Side-chain changes in a nanobody modelled against a RelE/ParE family toxin

The target, a bacterial RelE/ParE family toxin from a type II toxin-antitoxin system, has the sequence: MPIIYKIHLARNAERDIEYIFAYLMRERPSAAAKFIYKLEASPARLNYNPARFPKIRERTTRRHTYRRFLFLSYRLVYRIHRNKVLLLRVFHQAQLLRDLE

The starting binder is a nanobody (VHH) of 116 residues: EVQLVESGGGQVETGGSLRLSCQASGSTFRTSSRAWFRQRPGKEREFVATILYDDGSATYGSSVKGRFTISRDNAKSTVYLQMNSLKPEDTAVYYCYAFRGLHHSWGQGTQVTVSS

Co-folded model of the target and the binder:
């Protein structure tokens, strides 16, 4: 029985997206368009069965289960709370995770 | 329906100035980061400038840095591109682009023509 989750974008994830996009616009404009297109499609990948994607491997100080969804060279880090998916951060895959919440 | 309204394009002589405006209509992009792109004849759309909603920081393409200034008026949901010291190679259709979180939109474009 499918549950449809509401997608909520945390302030830090919003900032991550804007800074990544600004960087790509300057350095690789065609990649910027692809980034936004793929990112805009991500809620449809997470509003159903969001636990299907792997937990992050990094150790955290918070007691939550954090998961990640990969697109292009980035990780979208999120957690599930009740009927919501909280989109917490977006990192380049080579970046160390920090300040998840 | 139209989410971004561009204005201020037109014809100007080399060395002249124009100010482009990009106003968000409706609620989706009222508070959003904005960028300007342009498409010169026979070329692909290229980045001109961006201004981030969060901290107001601005970034410019190398061909316009020092000549163009992006700014915003949050009360009017409007972003401006002040274009000074215009050159014939600045002739292009200029597009406003808005983004906030997972949402983005392009404007319709406004023509800028710089004559010799």
């Amino acid at each position: 029985m499918p549950i449809i989750y509401k997608i909520h974008l945390a302030r830090n994830a919003e900032r991550d997206i804007e800074y990544i996009f600004a960087y790509l616009m300057r350095e690789r404009p065609s990649a910027a368009a692809k980034f936004i297109y793929k990112l805009e499609a991500s809620p449809a990948r997470l509003n159903y069965n969001p636990a299907r994607f792997p937990k992050i491997r990094e150790r955290t100080t918070r007691r939550h289960t954090y998961r990640r969804f990969l697109f292009l060279s980035y990780r979208l880090v999120y957690r599930i709370h009740r009927n919501k998916v909280l989109l917490l951060r977006v990192f380049h895959q080579a970046q160390l995770l920090r300040d998840l919440e | 329906e139209v989410q971004l309204v561009e204005s201020g394009g037109g014809q100007v002589e080399t060395g002249g100035s124009l100010r482009l405006s990009c106003q968000a209509s409706g609620s989706t992009f009222r508070t959003s980061s904005r960028a300007w792109f342009r498409q010169r004849p026979g070329k692909e759309r290229e980045f001109v400038a961006t201004i981030l909603y969060d901290d107001g920081s601005a970034t410019y393409g190398s061909s316009v840095k020092g000549r163009f200034t992006i700014s915003r008026d949050n009360a009017k949901s409007t972003v401006y591109l002040q274009m000074n010291s215009l050159k014939p190679e600045d002739t292009a259709v200029y597009y406003c682009y808005a983004f906030r979180g997972l949402h983005h939109s392009w404007g319709q474009g406004t023509q800028v023509t710089v004559s010799s």

The site is mostly helical. One stretch of the target presents the charged E14, R15 and E18, followed by Y19, F21, A22, M25 and R26. Another presents I36, Y37, L39, E40 and P43, and strands contribute I7, L9 and L87. All structures and outcomes here are computational predictions, not measurements. Numbering runs sequentially along each chain rather than by an antibody scheme, and every mutation is in the binder.

1. The first variant changes S to I at position 33 (CDR1), Y to I at position 53 (CDR2) and Y to F at position 97 (CDR3). S33 hydrogen-bonds to target E18, Y53 grazes that glutamate, and Y97 rests on target F21. This form is predicted to grip about as tightly as the start, which is retained. I33 now covers E18 and F21, but binder F99 loses both and F97 only brushes F21, so gains and losses may cancel.

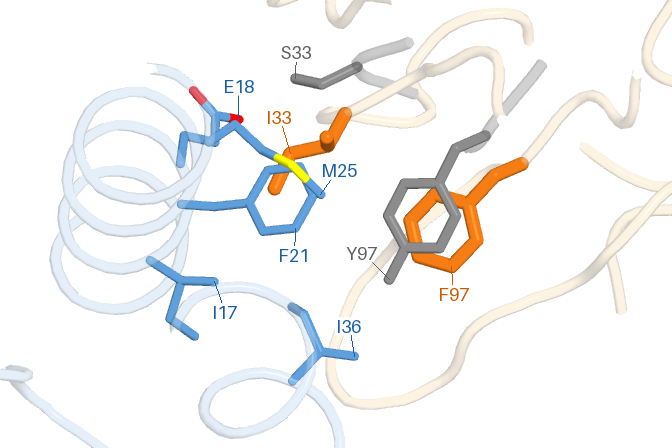
The mutations at positions 33 and 97 near target E18 and F21, with old side chains gray, new ones orange and target residues blue. These views use one predicted model apiece and draw its polar contacts as dashes; the text goes by what most predictions agree on, which may be fewer bonds.

2. Y to L at position 53 accompanies G to S at position 101, a CDR3 glycine lying lightly against target L9, E14, I17, E18 and L39. The complex is expected to be far less stable. No reliable pose emerges, so contacts cannot explain the loss, although the glycine's close surroundings suggest crowding.

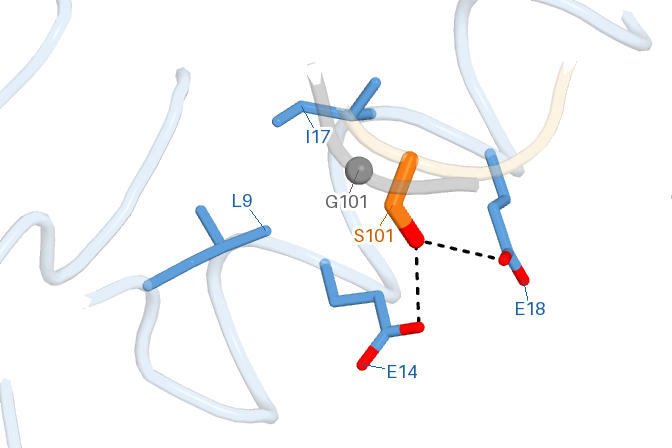
G to S at position 101, with target L9, E14, I17 and E18.

3. L to F at position 52 is paired with Y to L at position 97. L52 lies across target E18, Y19 and A22, while Y97 meets F21. The modelled binder holds on more loosely than the best design so far. Its placement is uncertain, and neither mutation can be singled out.

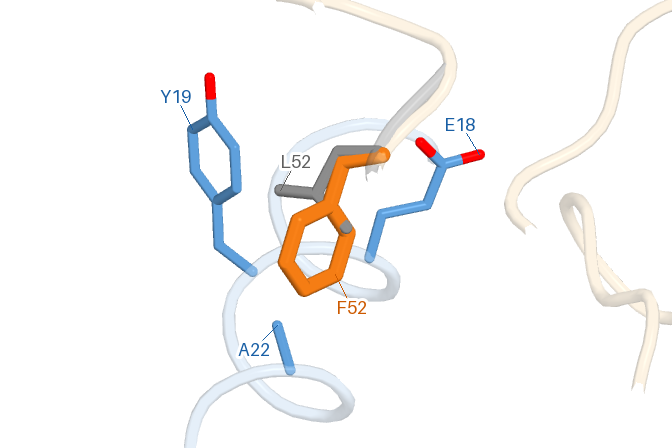
L to F at position 52, superimposed on the earlier pose, with target E18, Y19 and A22.

4. Y to N at position 53 comes with H to Y at position 104. Y53 hardly meets the target, whereas H104, in CDR3, leans on target I36 and hydrogen-bonds to E40. Against the best design so far, predicted binding is weaker. Without a dependable pose, disruption of the histidine's contacts is only a possible cause.

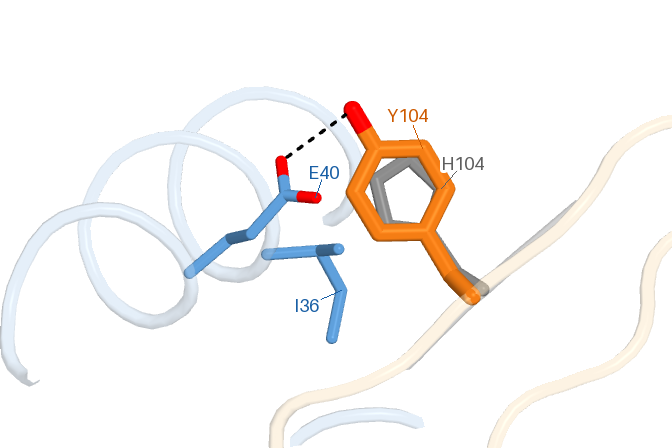
H to Y at position 104, with target I36 and E40.

5. T to L at position 50 replaces a CDR2 threonine that just reaches target A22. The predicted effect is stronger binding, and the mutation is carried forward. L50 settles onto A22. Alanine's small side chain leaves room above the helix, which the longer, nonpolar leucine probably fills better.

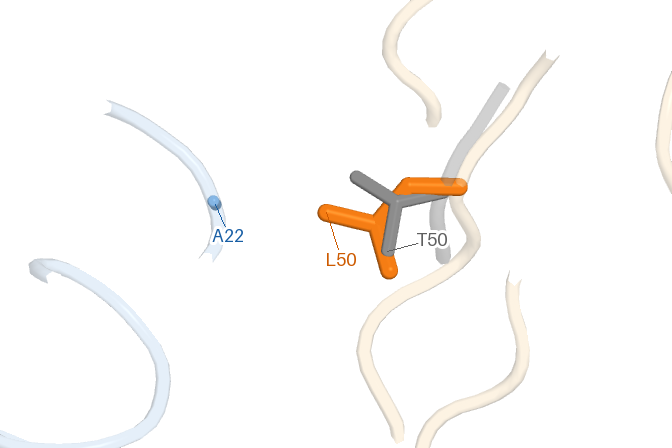
T to L at position 50, with target A22.

6. This variant makes D to E at position 54 and R to K at position 100. D54 forms a salt bridge with target R15 and a hydrogen bond with Y19, while R100 pairs with target E14. The computed grip is about as tight, and neither mutation is adopted. Both salt bridges survive, which plausibly explains the tie, although E54 loses the Y19 bond and approaches the like charge of E18.

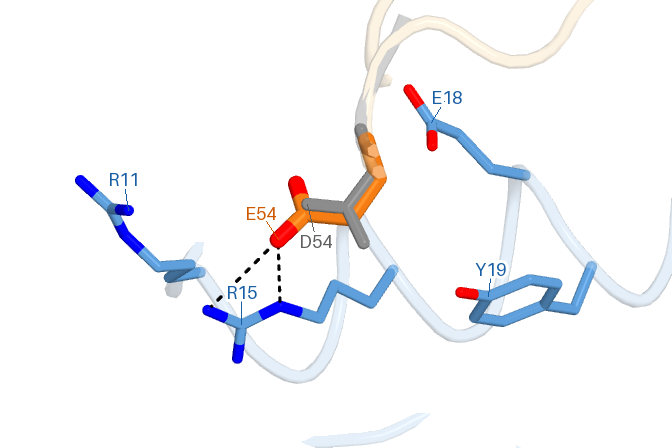
D to E at position 54, with target R11, R15, E18 and Y19.

7. D to E at position 54 returns with F to L at position 99 and H to K at position 103. D54 engages target R15 and Y19, F99 lies on E18 and F21, and H103 has no lasting target contact. The complex is predicted to be more stable, and all three mutations are kept. L99 spans target F21 and I36, a wholly nonpolar pairing that should suit leucine. E54 retains the R15 bridge, rests on Y19 and gains a backbone hydrogen bond with E18, while K103 stays clear of the target. This variant alone cannot apportion the credit.

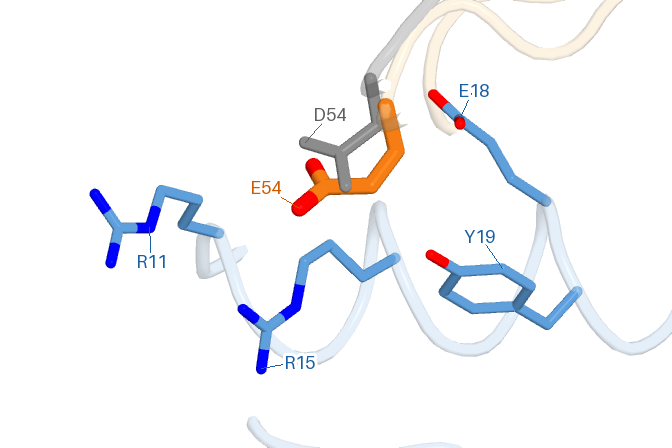
D to E at position 54, shown among target R11, R15, E18 and Y19.

8. L to K at position 52 joins L to T at position 99. The first leucine covers target E18, Y19 and A22, and the second F21 and I36. The binder is expected to hold on more loosely than the best design so far. K52 keeps only A22, T99 keeps only F21, and binder E54 and D55 both leave Y19. The polar replacements probably cover these surfaces less well.

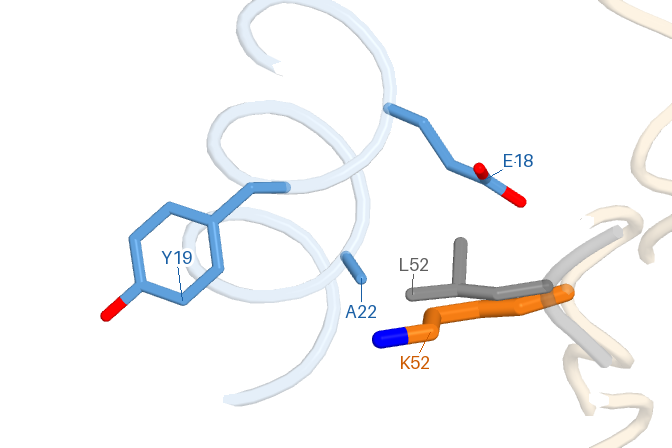
L to K at position 52, with target E18, Y19 and A22.

9. L to F at position 99 restores the original residue where leucine touches target F21 and I36. Compared with the best design so far, the variant is predicted to bind more weakly. F99 trades I36 for E18, and binder E54 slips off target Y19. This isolated reversal shows that leucine contributes to the gain in variant 7, perhaps because it fits beside F21 better than a rigid ring does.

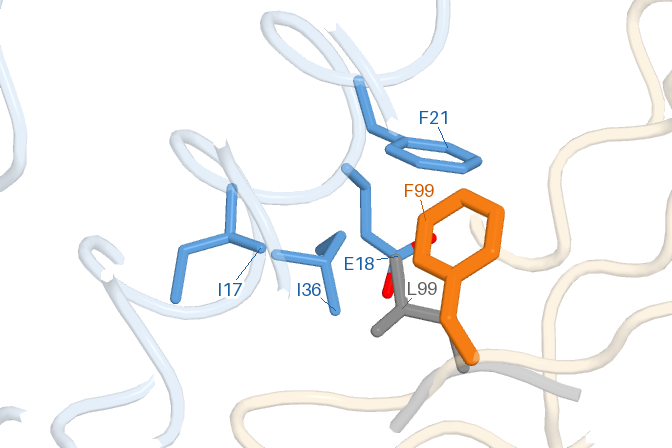
L to F at position 99, with target I17, E18, F21 and I36.

10. G to S at position 101 is now made alone, where the glycine skims target L9, E14 and I17. Computed binding weakens. S101 gains a hydrogen bond to E14, while binder E54 loses contact with target Y19. The new bond evidently does not pay for the substitution, perhaps because the loop needs glycine's small size or backbone freedom.

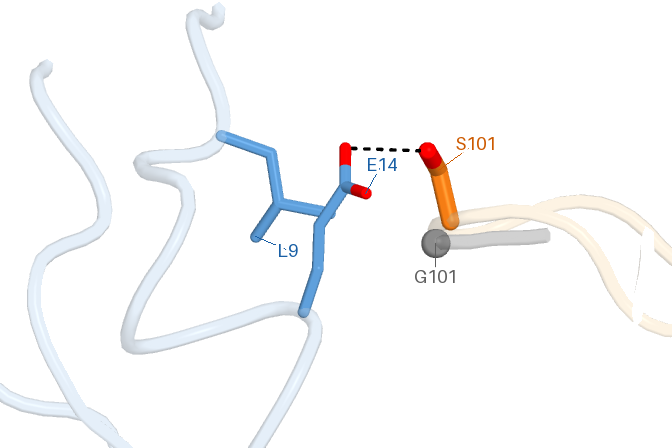
G to S at position 101, with target L9 and E14.

11. Y to P at position 97 is combined with G to A at position 101. Y97 rests on target F21, and G101 sits close to L9, E14 and I17. This form is predicted to grip far less tightly, and it has no well-defined pose. Proline could distort the base of CDR3 and alanine could crowd the loop, but neither explanation can be checked.

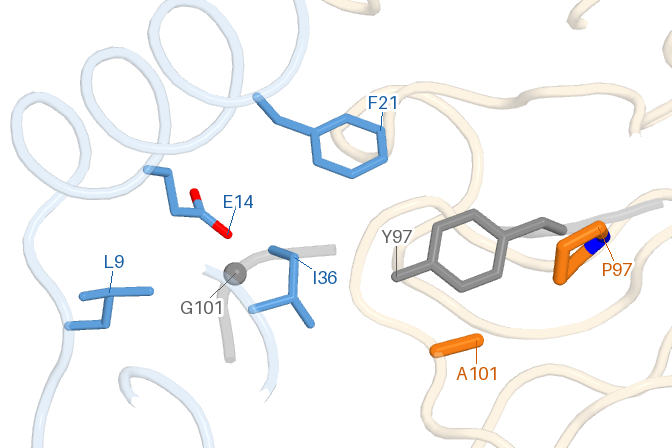
The mutations at positions 97 and 101, superimposed on the earlier pose, with target L9, E14, F21 and I36.

12. Y to L at position 97 comes with R to K at position 100. Y97 contacts target F21, and R100 forms a salt bridge with E14. The modelled complex is more stable, and both mutations are carried forward. L97 reaches I36 as well as F21, K100 preserves the bridge, and binder L102 gains target L9, although E54 leaves Y19. Fuller nonpolar packing is a likely reason, but neither mutation is isolated. The same leucine appears in variant 3, so its partners and background seem to matter.

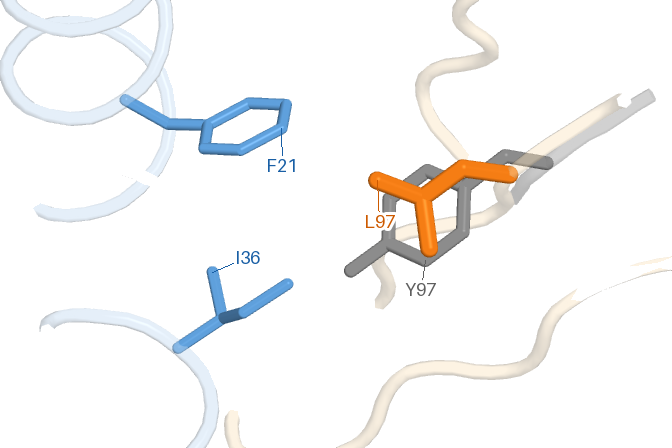
Y to L at position 97, with target F21 and I36.

13. The mutations are L to F at position 52, Y to R at position 53 and L to F at position 97. L52 covers target E18, Y19 and A22, Y53 grazes E18, and L97 spans F21 and I36. The predicted hold is looser than that of the best design so far. F52 keeps the same partners and R53 gains a salt bridge with target E14. However, F97 loses I36, binder E54 loses its backbone bond with E18, and binder T59 leaves target R26. The larger rings may shift the fit.

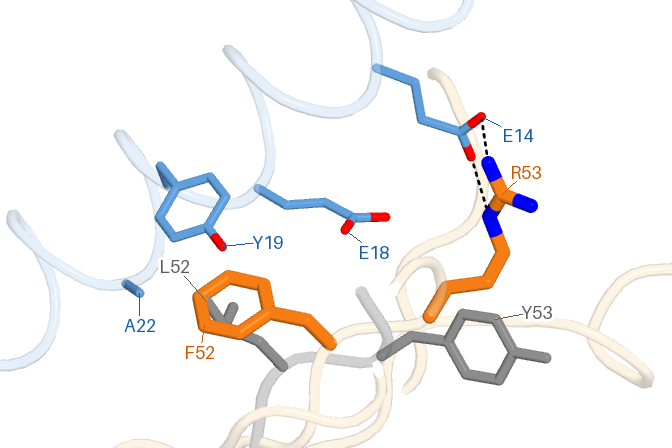
The mutations at positions 52 and 53, with target E14, E18, Y19 and A22.

14. H to N at position 104 replaces a ring that now lies against target I36 and Y37 and hydrogen-bonds to E40. Set against the best design so far, the variant is computed to bind more weakly. N104 keeps I36 and the E40 bond but loses Y37, and binder L97 comes away from I36. Histidine therefore seems to supply useful shape as well as a hydrogen bond.

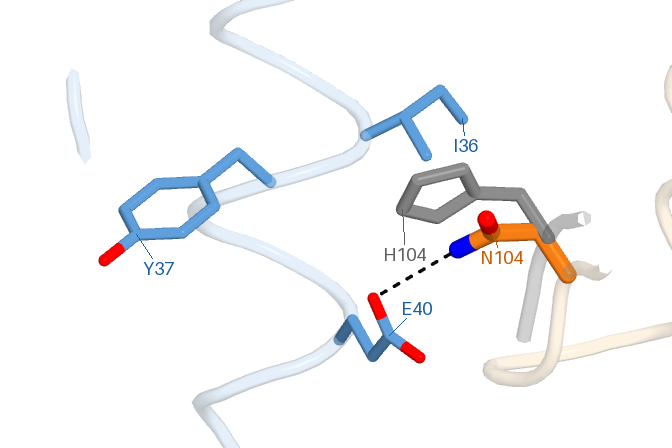
H to N at position 104, with target I36, Y37 and E40.

15. Y to F at position 53 accompanies L to F at position 99. Y53 brushes target E18, and L99 contacts F21 and I36. Predicted binding becomes much weaker. F53 still only brushes E18. F99 touches E18, F21 and I36, but binder L97 loses I36 and E54 no longer packs against target R15. The ring may displace its neighbours, consistent with variant 9, though the contacts do not explain the size of the loss.

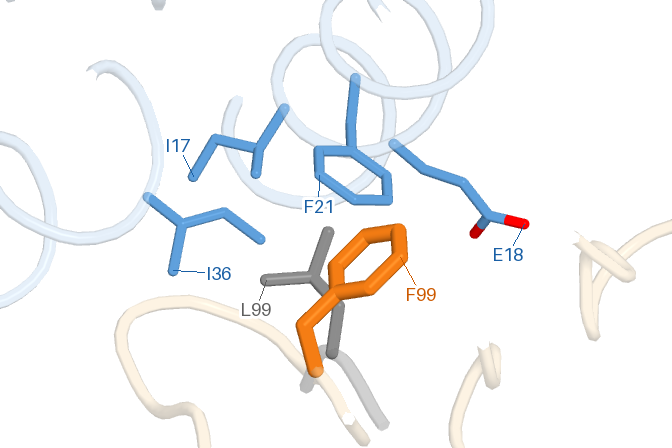
L to F at position 99, shown among target I17, E18, F21 and I36.

16. This variant combines Y to F at position 53, E to D at position 54 and G to K at position 101. Y53 grazes target E18, E54 engages R15 and E18, and G101 skims L9, E14, I17 and L39. The expected grip is far weaker. K101 presses on L9 and E14, while F53 and D54 have no stable target contacts. Since aspartate reaches R15 in earlier designs, the bulky lysine may be pushing the binder out of position.

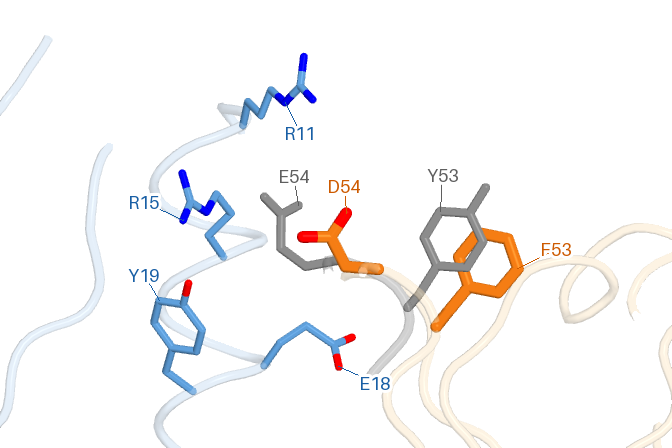
The mutations at positions 53 and 54, with target R11, R15, E18 and Y19.

17. S to W at position 33 is paired with H to S at position 104. S33 now scarcely touches target E18, and H104 meets I36, Y37 and E40. The complex is predicted to be much less stable. S104 hydrogen-bonds to E40 but gives up I36 and Y37. W33 lands on target F21, while binder L50, L52 and E54 lose F21, A22 and R15, respectively. Crowding by tryptophan and loss of the histidine ring may both contribute.

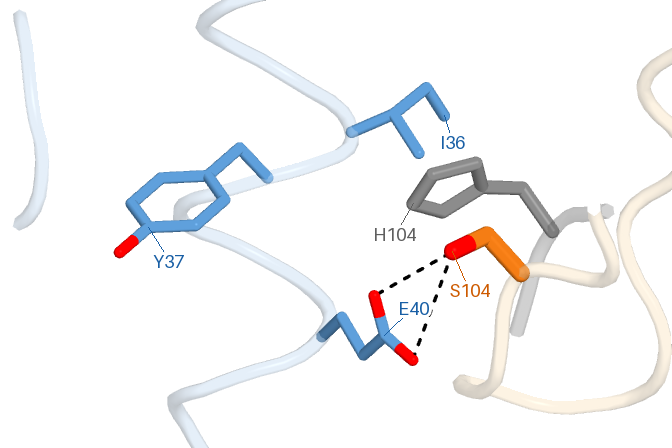
H to S at position 104, with target I36, Y37 and E40.

18. G to V at position 101, L to F at position 102 and H to L at position 104 are made together. G101 skims the target around L9 and E14, L102 nestles among L9, L39, P43 and L87, and H104 meets I36, Y37 and E40. The modelled binder holds on far more loosely than the best design so far. V101 contacts L9 and F102 keeps the leucine's partners, but L104 retains only I36, which binder L97 loses. The added nonpolar bulk apparently cannot make up for the glycine and histidine.

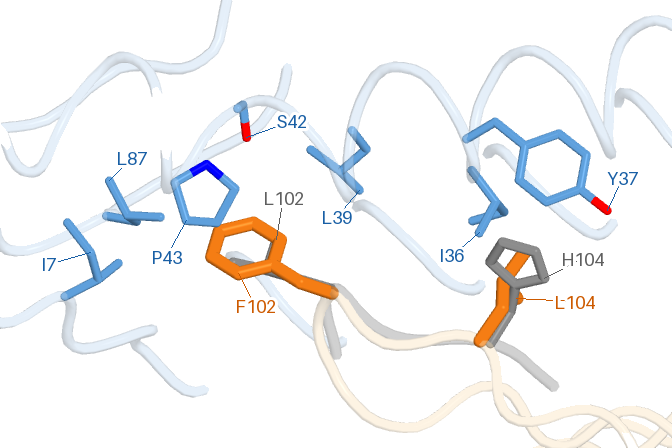
The mutations at positions 102 and 104, with target I7, I36, Y37, L39, S42, P43 and L87.

The best design overall is variant 12, which carries L50, E54, L97, L99, K100 and K103. It is predicted to bind far better than the start, and its interface is modelled with confidence. Its sequence is: EVQLVESGGGQVETGGSLRLSCQASGSTFRTSSRAWFRQRPGKEREFVALILYEDGSATYGSSVKGRFTISRDNAKSTVYLQMNSLKPEDTAVYYCLALKGLKHSWGQGTQVTVSS

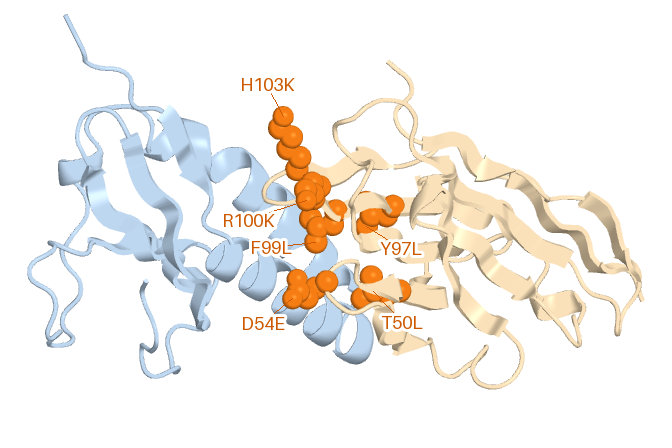
The final complex, with the target pale blue, the binder pale orange and the side chains that differ from the start as orange spheres.

The predictions favor a binder that covers the target's nonpolar surface with leucines. Binder L50 sits on F21, A22 and M25, L52 on E18, Y19 and A22, L97 and L99 on F21 and I36, and L102 among L9, L39, P43 and L87. Single mutations support the leucines at positions 50 and 99 directly. Framework residues F37 and F47 add cover over target M25.

Around this core, the favored designs place an acidic residue at position 54 opposite target R15, a basic one at position 100 opposite E14, and D55 within hydrogen-bonding reach of Y19. They also keep glycine at position 101, and histidine at position 104, where it both packs against the target and bonds to E40. The models argue against any side chain tried at position 101, phenylalanine at position 99 and small polar replacements at position 104. With less certainty, they disfavor phenylalanine or lysine at position 52 and tryptophan at position 33. On this target, an extra hydrogen bond or salt bridge does not appear to compensate for a poorer fit.